# Fitting a nanobody to a helix and the strands beside it

How does a binder cover a surface that is part grease and part charge? Burying hydrophobic side chains is favorable, but any polar group buried with them loses its water and needs a new partner. Our target, the UPF0102 protein CSA52_01955 from Pseudomonadota, poses this problem where a helix bearing both kinds of residue lies beside a pair of strands. All structures and effects described here come from a computational model, so they are plausible predictions that no experiment has checked.

The target sequence: MRRKGQEAEGIAESFLIEAGLSPIKRNYYCKCGEIDLIMSDKESLVFVEVRFRNNTDHGTPLESITSSKQRKIIRAAKNYLTRYHLWDRQCRIDAIGIDKKKDGSLHFDWQKNAICE

The starting nanobody: QVQLQESGGGLVQAGGSLRLSCAASERLSNIRLMGWFRQAPGREREFLAQILIGSGFTYYAESVKDRTTISRDNAKNTVYLEMNNLNADDTGIYFCAAVRRGDSINLRPFAYWGQGTQVTVSS

Numbering runs sequentially along each chain and follows no antibody scheme. At the start, the binder's CDR1 and CDR2 face the target helix around S14, F15 and E18, while CDR3 and part of the framework follow the target stretch from D103 to W110. Each trial mutates the best design so far and is compared with it.

## F57->I

What happens when a CDR2 phenylalanine becomes isoleucine? F57->I is predicted to destabilize the complex. The binder's F57 lies against I11 and S14 of the target helix, and with isoleucine the model finds no reliable binding arrangement. Both residues are hydrophobic, so shape may be the issue: a short, branched chain offers less surface than a flat ring. F57 stays.

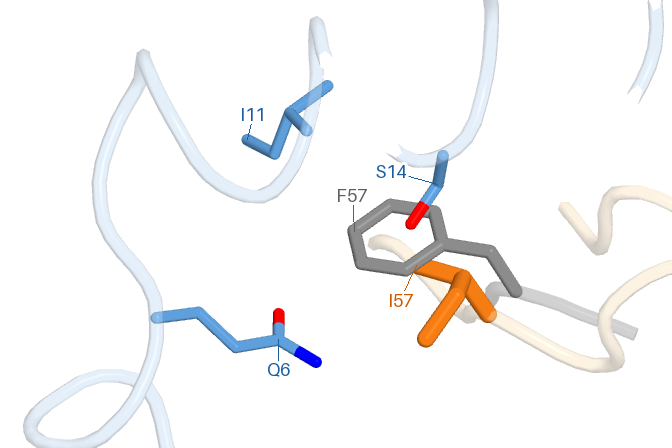
F57->I near target Q6, I11 and S14, with the old side chain in gray, the new one in orange and target residues in blue. In every panel, a dashed line is a polar contact in that particular model; some don't hold up in repeat predictions, and the text doesn't count them.

## L33->F/F57->S

What if CDR1 gains a ring while CDR2 gives one up? L33->F/F57->S is also predicted to destabilize the complex. The binder's L33 only grazes target L106, while F57 covers I11 and S14, and the double mutant cannot be placed with confidence. Losing the ring at 57 would fit the previous trial, but the two effects cannot be separated. Neither mutation is kept.

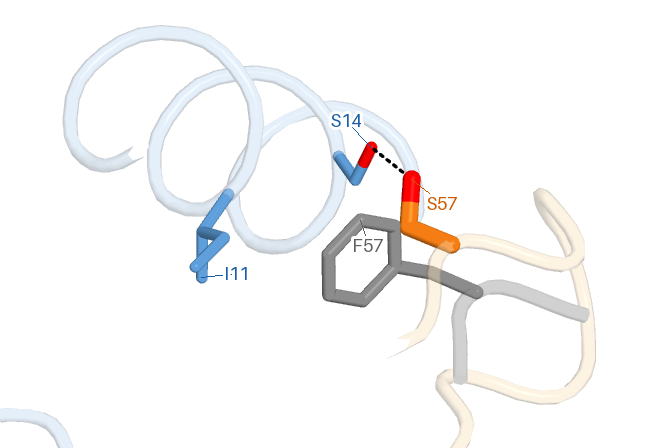
F57->S beside target I11 and S14.

## R32->K

Can one positive residue stand in for another in CDR1? The prediction for R32->K is a less stable complex. The binder's R32 rests against target E18, whereas the lysine variant has no dependable placement. Charge is conserved, so the loss may reflect the broad, flat end of arginine, which lysine lacks. R32 remains.

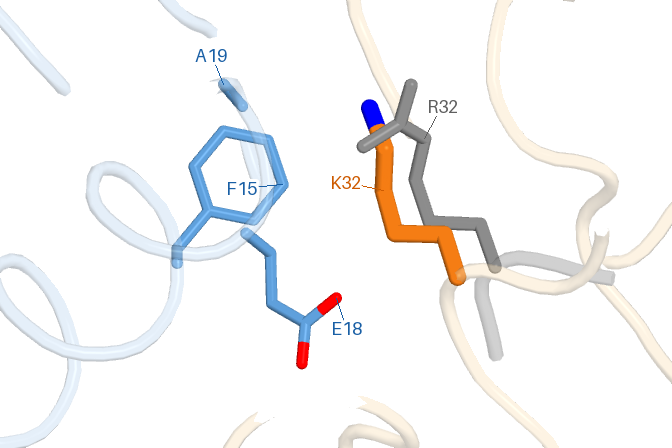
R32->K beside target F15, E18 and A19.

## L52->F

How does a larger hydrophobic residue fare in CDR2? L52->F is predicted to stabilize the complex. The binder's L52 touches target S14 and F15; phenylalanine keeps these and extends to E18 and F108. The ring thus spans helix and strand, which probably fills the space between them better.

Nearby, the binder's S55 gains a hydrogen bond to S14 and F57 reaches G10, while Q50 loses its bond to the L106 backbone and F47 no longer presses against D103. This becomes the best design so far.

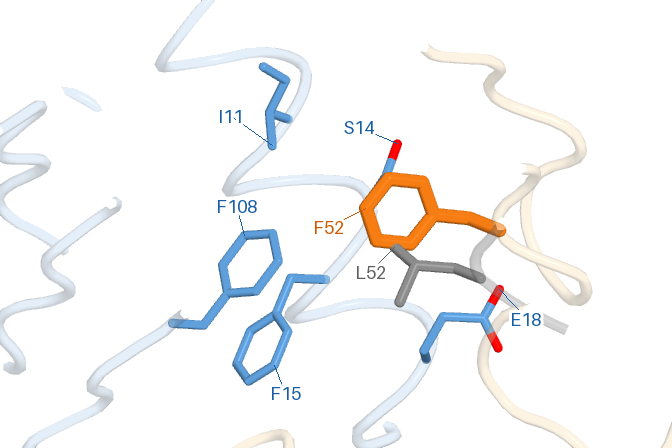
L52->F among target I11, S14, F15, E18 and F108.

## Y59->L

What does leucine do in place of a CDR2 tyrosine? Y59->L is predicted to destabilize the complex severely. The binder's Y59 now contacts target I11 and L106, again linking helix and strand, and with leucine the model cannot settle on a bound position. Leucine suits such neighbors chemically but may be too short to reach both. Y59 is retained.

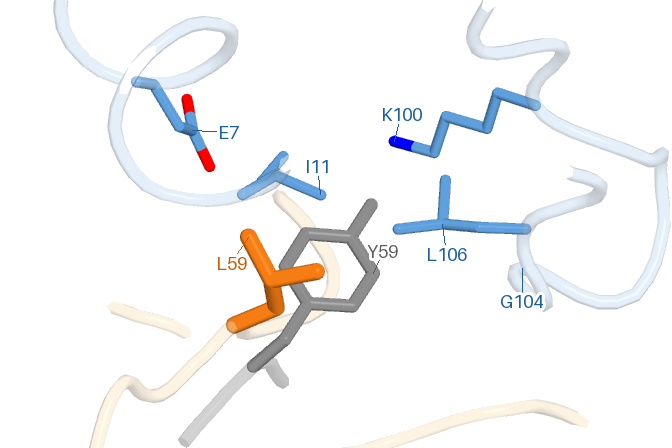
Y59->L with target E7, I11, K100, G104 and L106.

## F52->R

With target E18 nearby, how does arginine do at position 52? A large predicted destabilization follows F52->R. The binder's F52 sits against S14, F15, E18 and F108, and no trustworthy arrangement emerges for arginine. Any attraction to E18 is presumably outweighed by the cost of putting a charge between two target phenylalanines. F52 stays.

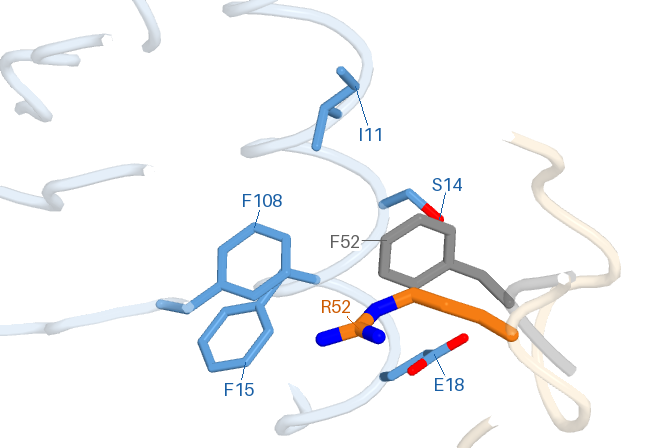
F52->R among target I11, S14, F15, E18 and F108.

## F52->D

And the opposite charge? F52->D is likewise predicted to destabilize the complex greatly. The ring's contacts with target S14, F15, E18 and F108 give way to an uncertain placement. Aspartate is small, costly to bury and likely repelled by E18. With both charges faring badly, the position appears to need nonpolar bulk, and F52 is kept.

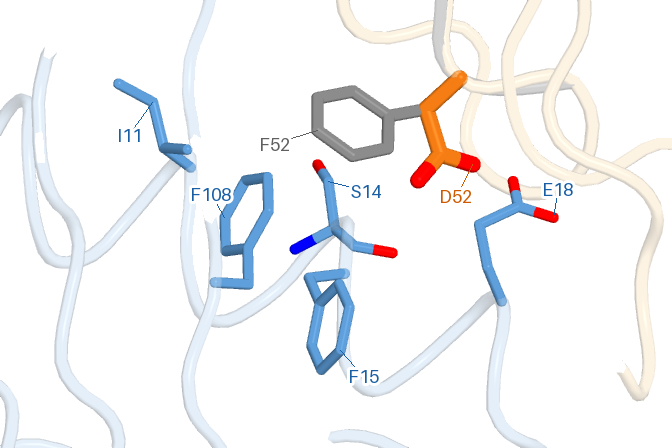
F52->D, with the variant laid onto the earlier design's pose, among target I11, S14, F15, E18 and F108.

## N106->L

What happens when a CDR3 amide becomes a hydrocarbon of similar size? For N106->L, the model predicts a far less stable complex. The binder's N106 touches target W110 and hydrogen bonds to its backbone, while the leucine variant cannot be positioned reliably. Leucine might suit a tryptophan ring, but its side chain cannot partner a backbone polar group, which may explain the loss. N106 stays.

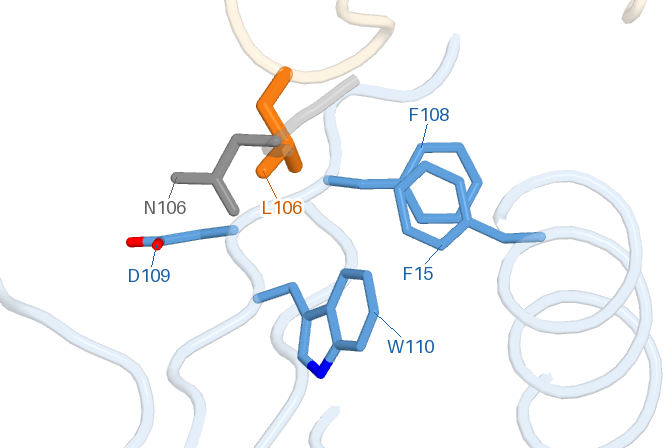
N106->L near target F15, F108, D109 and W110.

## Y59->H

How does a different aromatic residue perform at position 59? Y59->H is predicted to destabilize the complex sharply. The binder's tyrosine bridges target I11 and L106; histidine leaves the binding arrangement unresolved. Taken with the leucine result, this suggests that neither hydrophobicity nor a ring alone is enough, and that tyrosine's length or hydroxyl matters. Y59 remains.

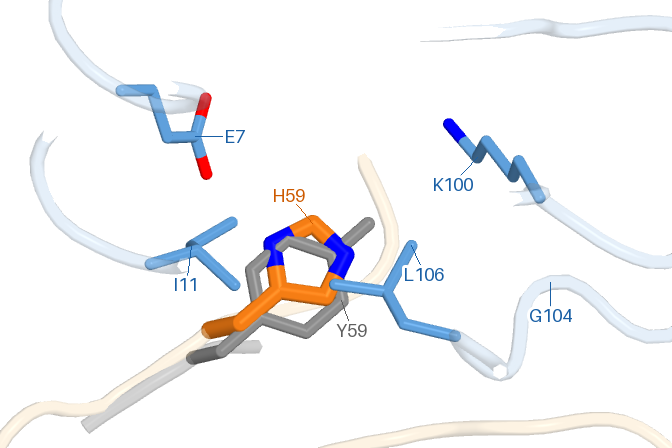
Y59->H with target E7, I11, K100, G104 and L106.

## R32->H

What about histidine in CDR1? R32->H brings a large predicted loss of stability. The binder's R32 leans on target E18, and with histidine no convincing complex is modelled. This short, polar ring may cover too little of the helix, though the contacts cannot confirm that. The mutation is dropped.

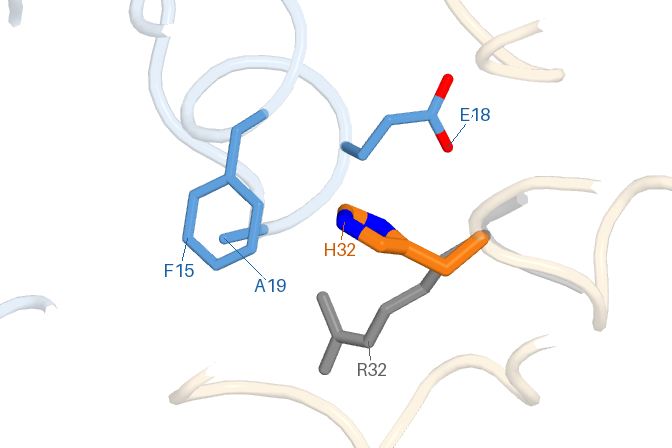
R32->H beside target F15, E18 and A19.

## R32->F

And phenylalanine at the same position? R32->F is predicted to stabilize the complex greatly. Where arginine meets only target E18, the new ring lies across F15, E18 and A19. A positive charge is evidently dispensable here, and the likely gain comes from covering nonpolar surface, including the carbon stem of the glutamate.

The binder's S55 also trades its hydrogen bond to S14 for an additional one to E18, and F57 loses touch with G10 and I11. The design with F32 and F52 is now the best so far.

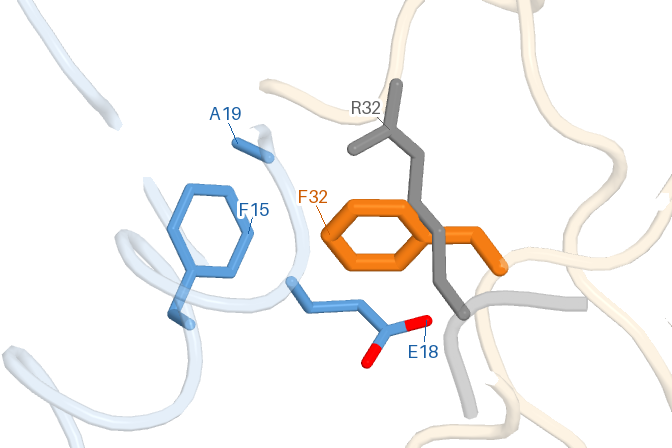
R32->F beside target F15, E18 and A19.

## L107->V

What comes of shortening a CDR3 leucine? L107->V is predicted to leave the stability of the complex about the same. The binder's L107 makes a backbone-to-backbone hydrogen bond with target F108, while valine merely brushes H107. The contacts do not explain why losing that bond costs so little. With no clear gain, L107 stays.

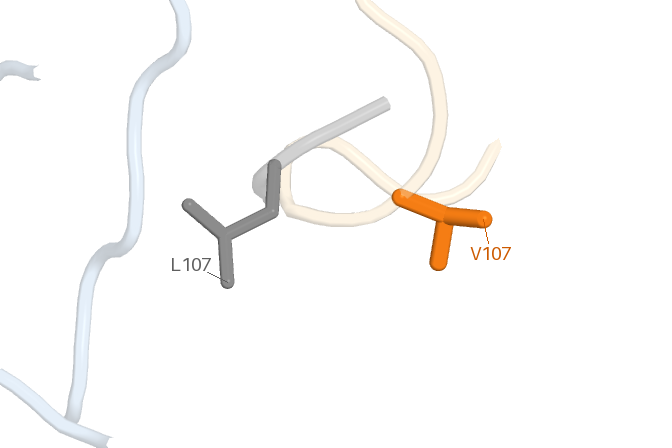
L107->V, with the old binder laid onto the new pose and no target residue close enough to be drawn.

## R101->D

What does reversing a charge in CDR3 do? R101->D is predicted to destabilize the complex. The binder's R101 forms a salt bridge with target E18 and a hydrogen bond to its backbone, but aspartate makes no lasting contact with the target. It is too short and carries the same charge as E18, so the lost pairing is the probable cause. R101 is retained.

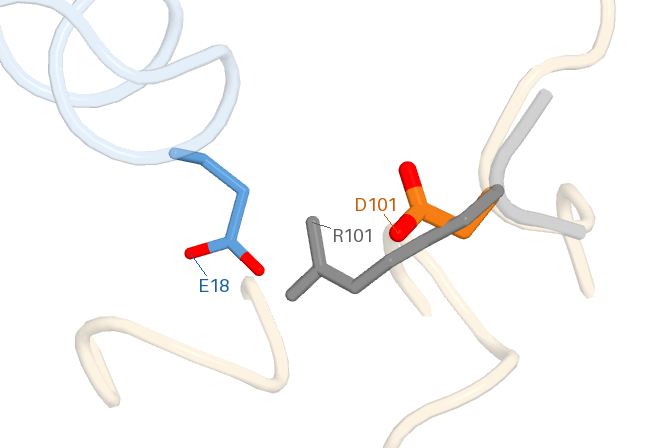
R101->D near target E18.

## G54->H

What if a CDR2 glycine acquires a side chain? With G54->H, predicted stability is essentially unchanged. The binder's position 54 hydrogen bonds to target E18 through its own backbone, which histidine does as well as glycine. F57 regains contact with I11, but the histidine ring finds no partner and seems simply to be tolerated. G54 stays.

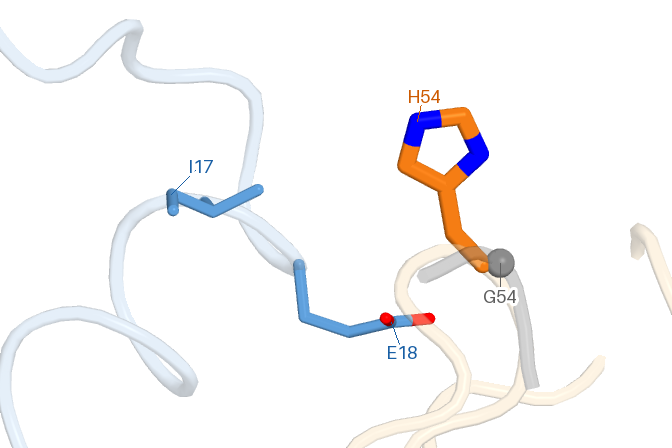
G54->H beside target I17 and E18.

## F32->T

How does a small polar residue fare at position 32? F32->T is predicted to destabilize the complex markedly. Threonine keeps the contact with target E18 but gives up F15 and A19, supporting the idea that covering them is what makes phenylalanine valuable.

Elsewhere in the binder, S55 shifts a hydrogen bond from E18 back to S14, F57 returns to G10 and I11, and N106 loses its bond to the W110 backbone. F32 is kept.

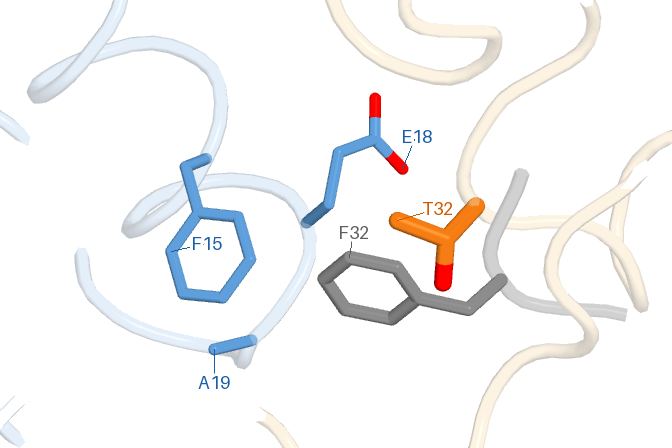
F32->T beside target F15, E18 and A19.

## F52->D, with F32 present

How does aspartate at 52 behave now that CDR1 has changed? Once again, F52->D is predicted to destabilize the complex heavily. The binder's F52 still contacts target S14, F15, E18 and F108, and without it the model offers no credible placement. Although F32 shares F15 and E18, it apparently cannot compensate. F52 stays.

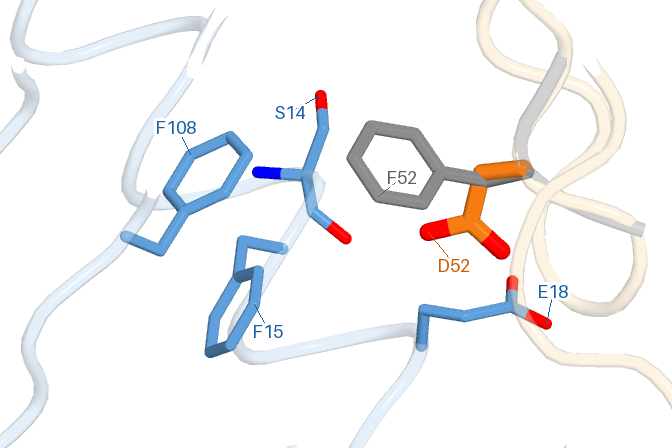
F52->D, with the variant laid onto the earlier design's pose, among target S14, F15, E18 and F108.

## Q50->M/S55->N

What happens when CDR2 loses one amide and gains another? Q50->M/S55->N is predicted to stabilize the complex. The binder's Q50 has no persistent target partner at this stage, whereas methionine reaches F108 with a flexible, nonpolar chain. N55 keeps the hydrogen bonds that serine makes to E18, adds one to the S14 backbone and touches I17. F57 also recovers I11. Either mutation could account for the gain, and both are carried forward.

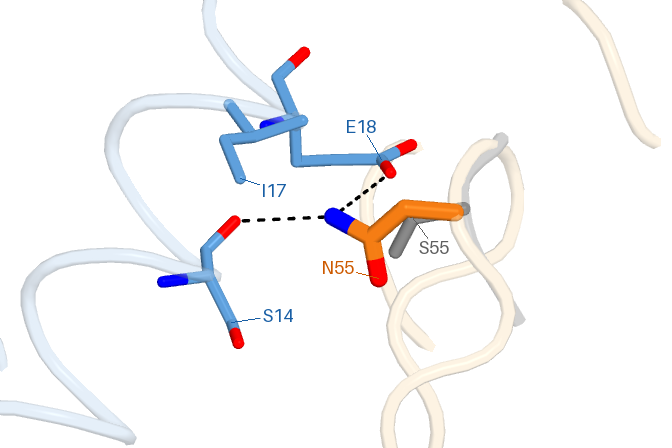
S55->N beside target S14, I17 and E18.

## What this target wants from a binder

The best design overall carries R32->F/Q50->M/L52->F/S55->N. Its interface is modelled with confidence, and its complex is predicted to be far more stable than the starting one.

Its sequence: QVQLQESGGGLVQAGGSLRLSCAASERLSNIFLMGWFRQAPGREREFLAMIFIGNGFTYYAESVKDRTTISRDNAKNTVYLEMNNLNADDTGIYFCAAVRRGDSINLRPFAYWGQGTQVTVSS

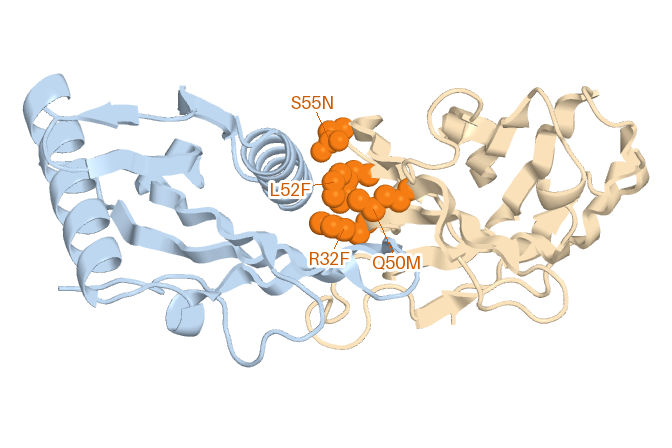
The whole final complex, with the target in pale blue, the binder in pale orange and the side chains that differ from the start as orange spheres.

The predictions favor aromatic cover for the target's helix and the adjoining strand. Binder F32 lies over F15, E18 and A19, F52 spans F15 and F108, F57 rests on I11 and S14, and Y59 links I11 with L106. Methionine at 50 adds contact with F108, though it is favored only as tested, together with N55.

Around this core, the predictions favor polar partners. Target E18 is met by binder R101, N55 and the backbone at 54. Along the other side, the framework's F47 bonds backbone to backbone with target D103, and N106 is preferred to leucine, even though it ends up against D109 without its earlier bond to W110.

The changes to avoid, by these predictions, are a charge at 52, lysine, histidine or threonine at 32, smaller replacements for the rings at 57 and 59, and an acid at 101. Positions 54 and 107 each tolerate the substitution tried, with no predicted benefit.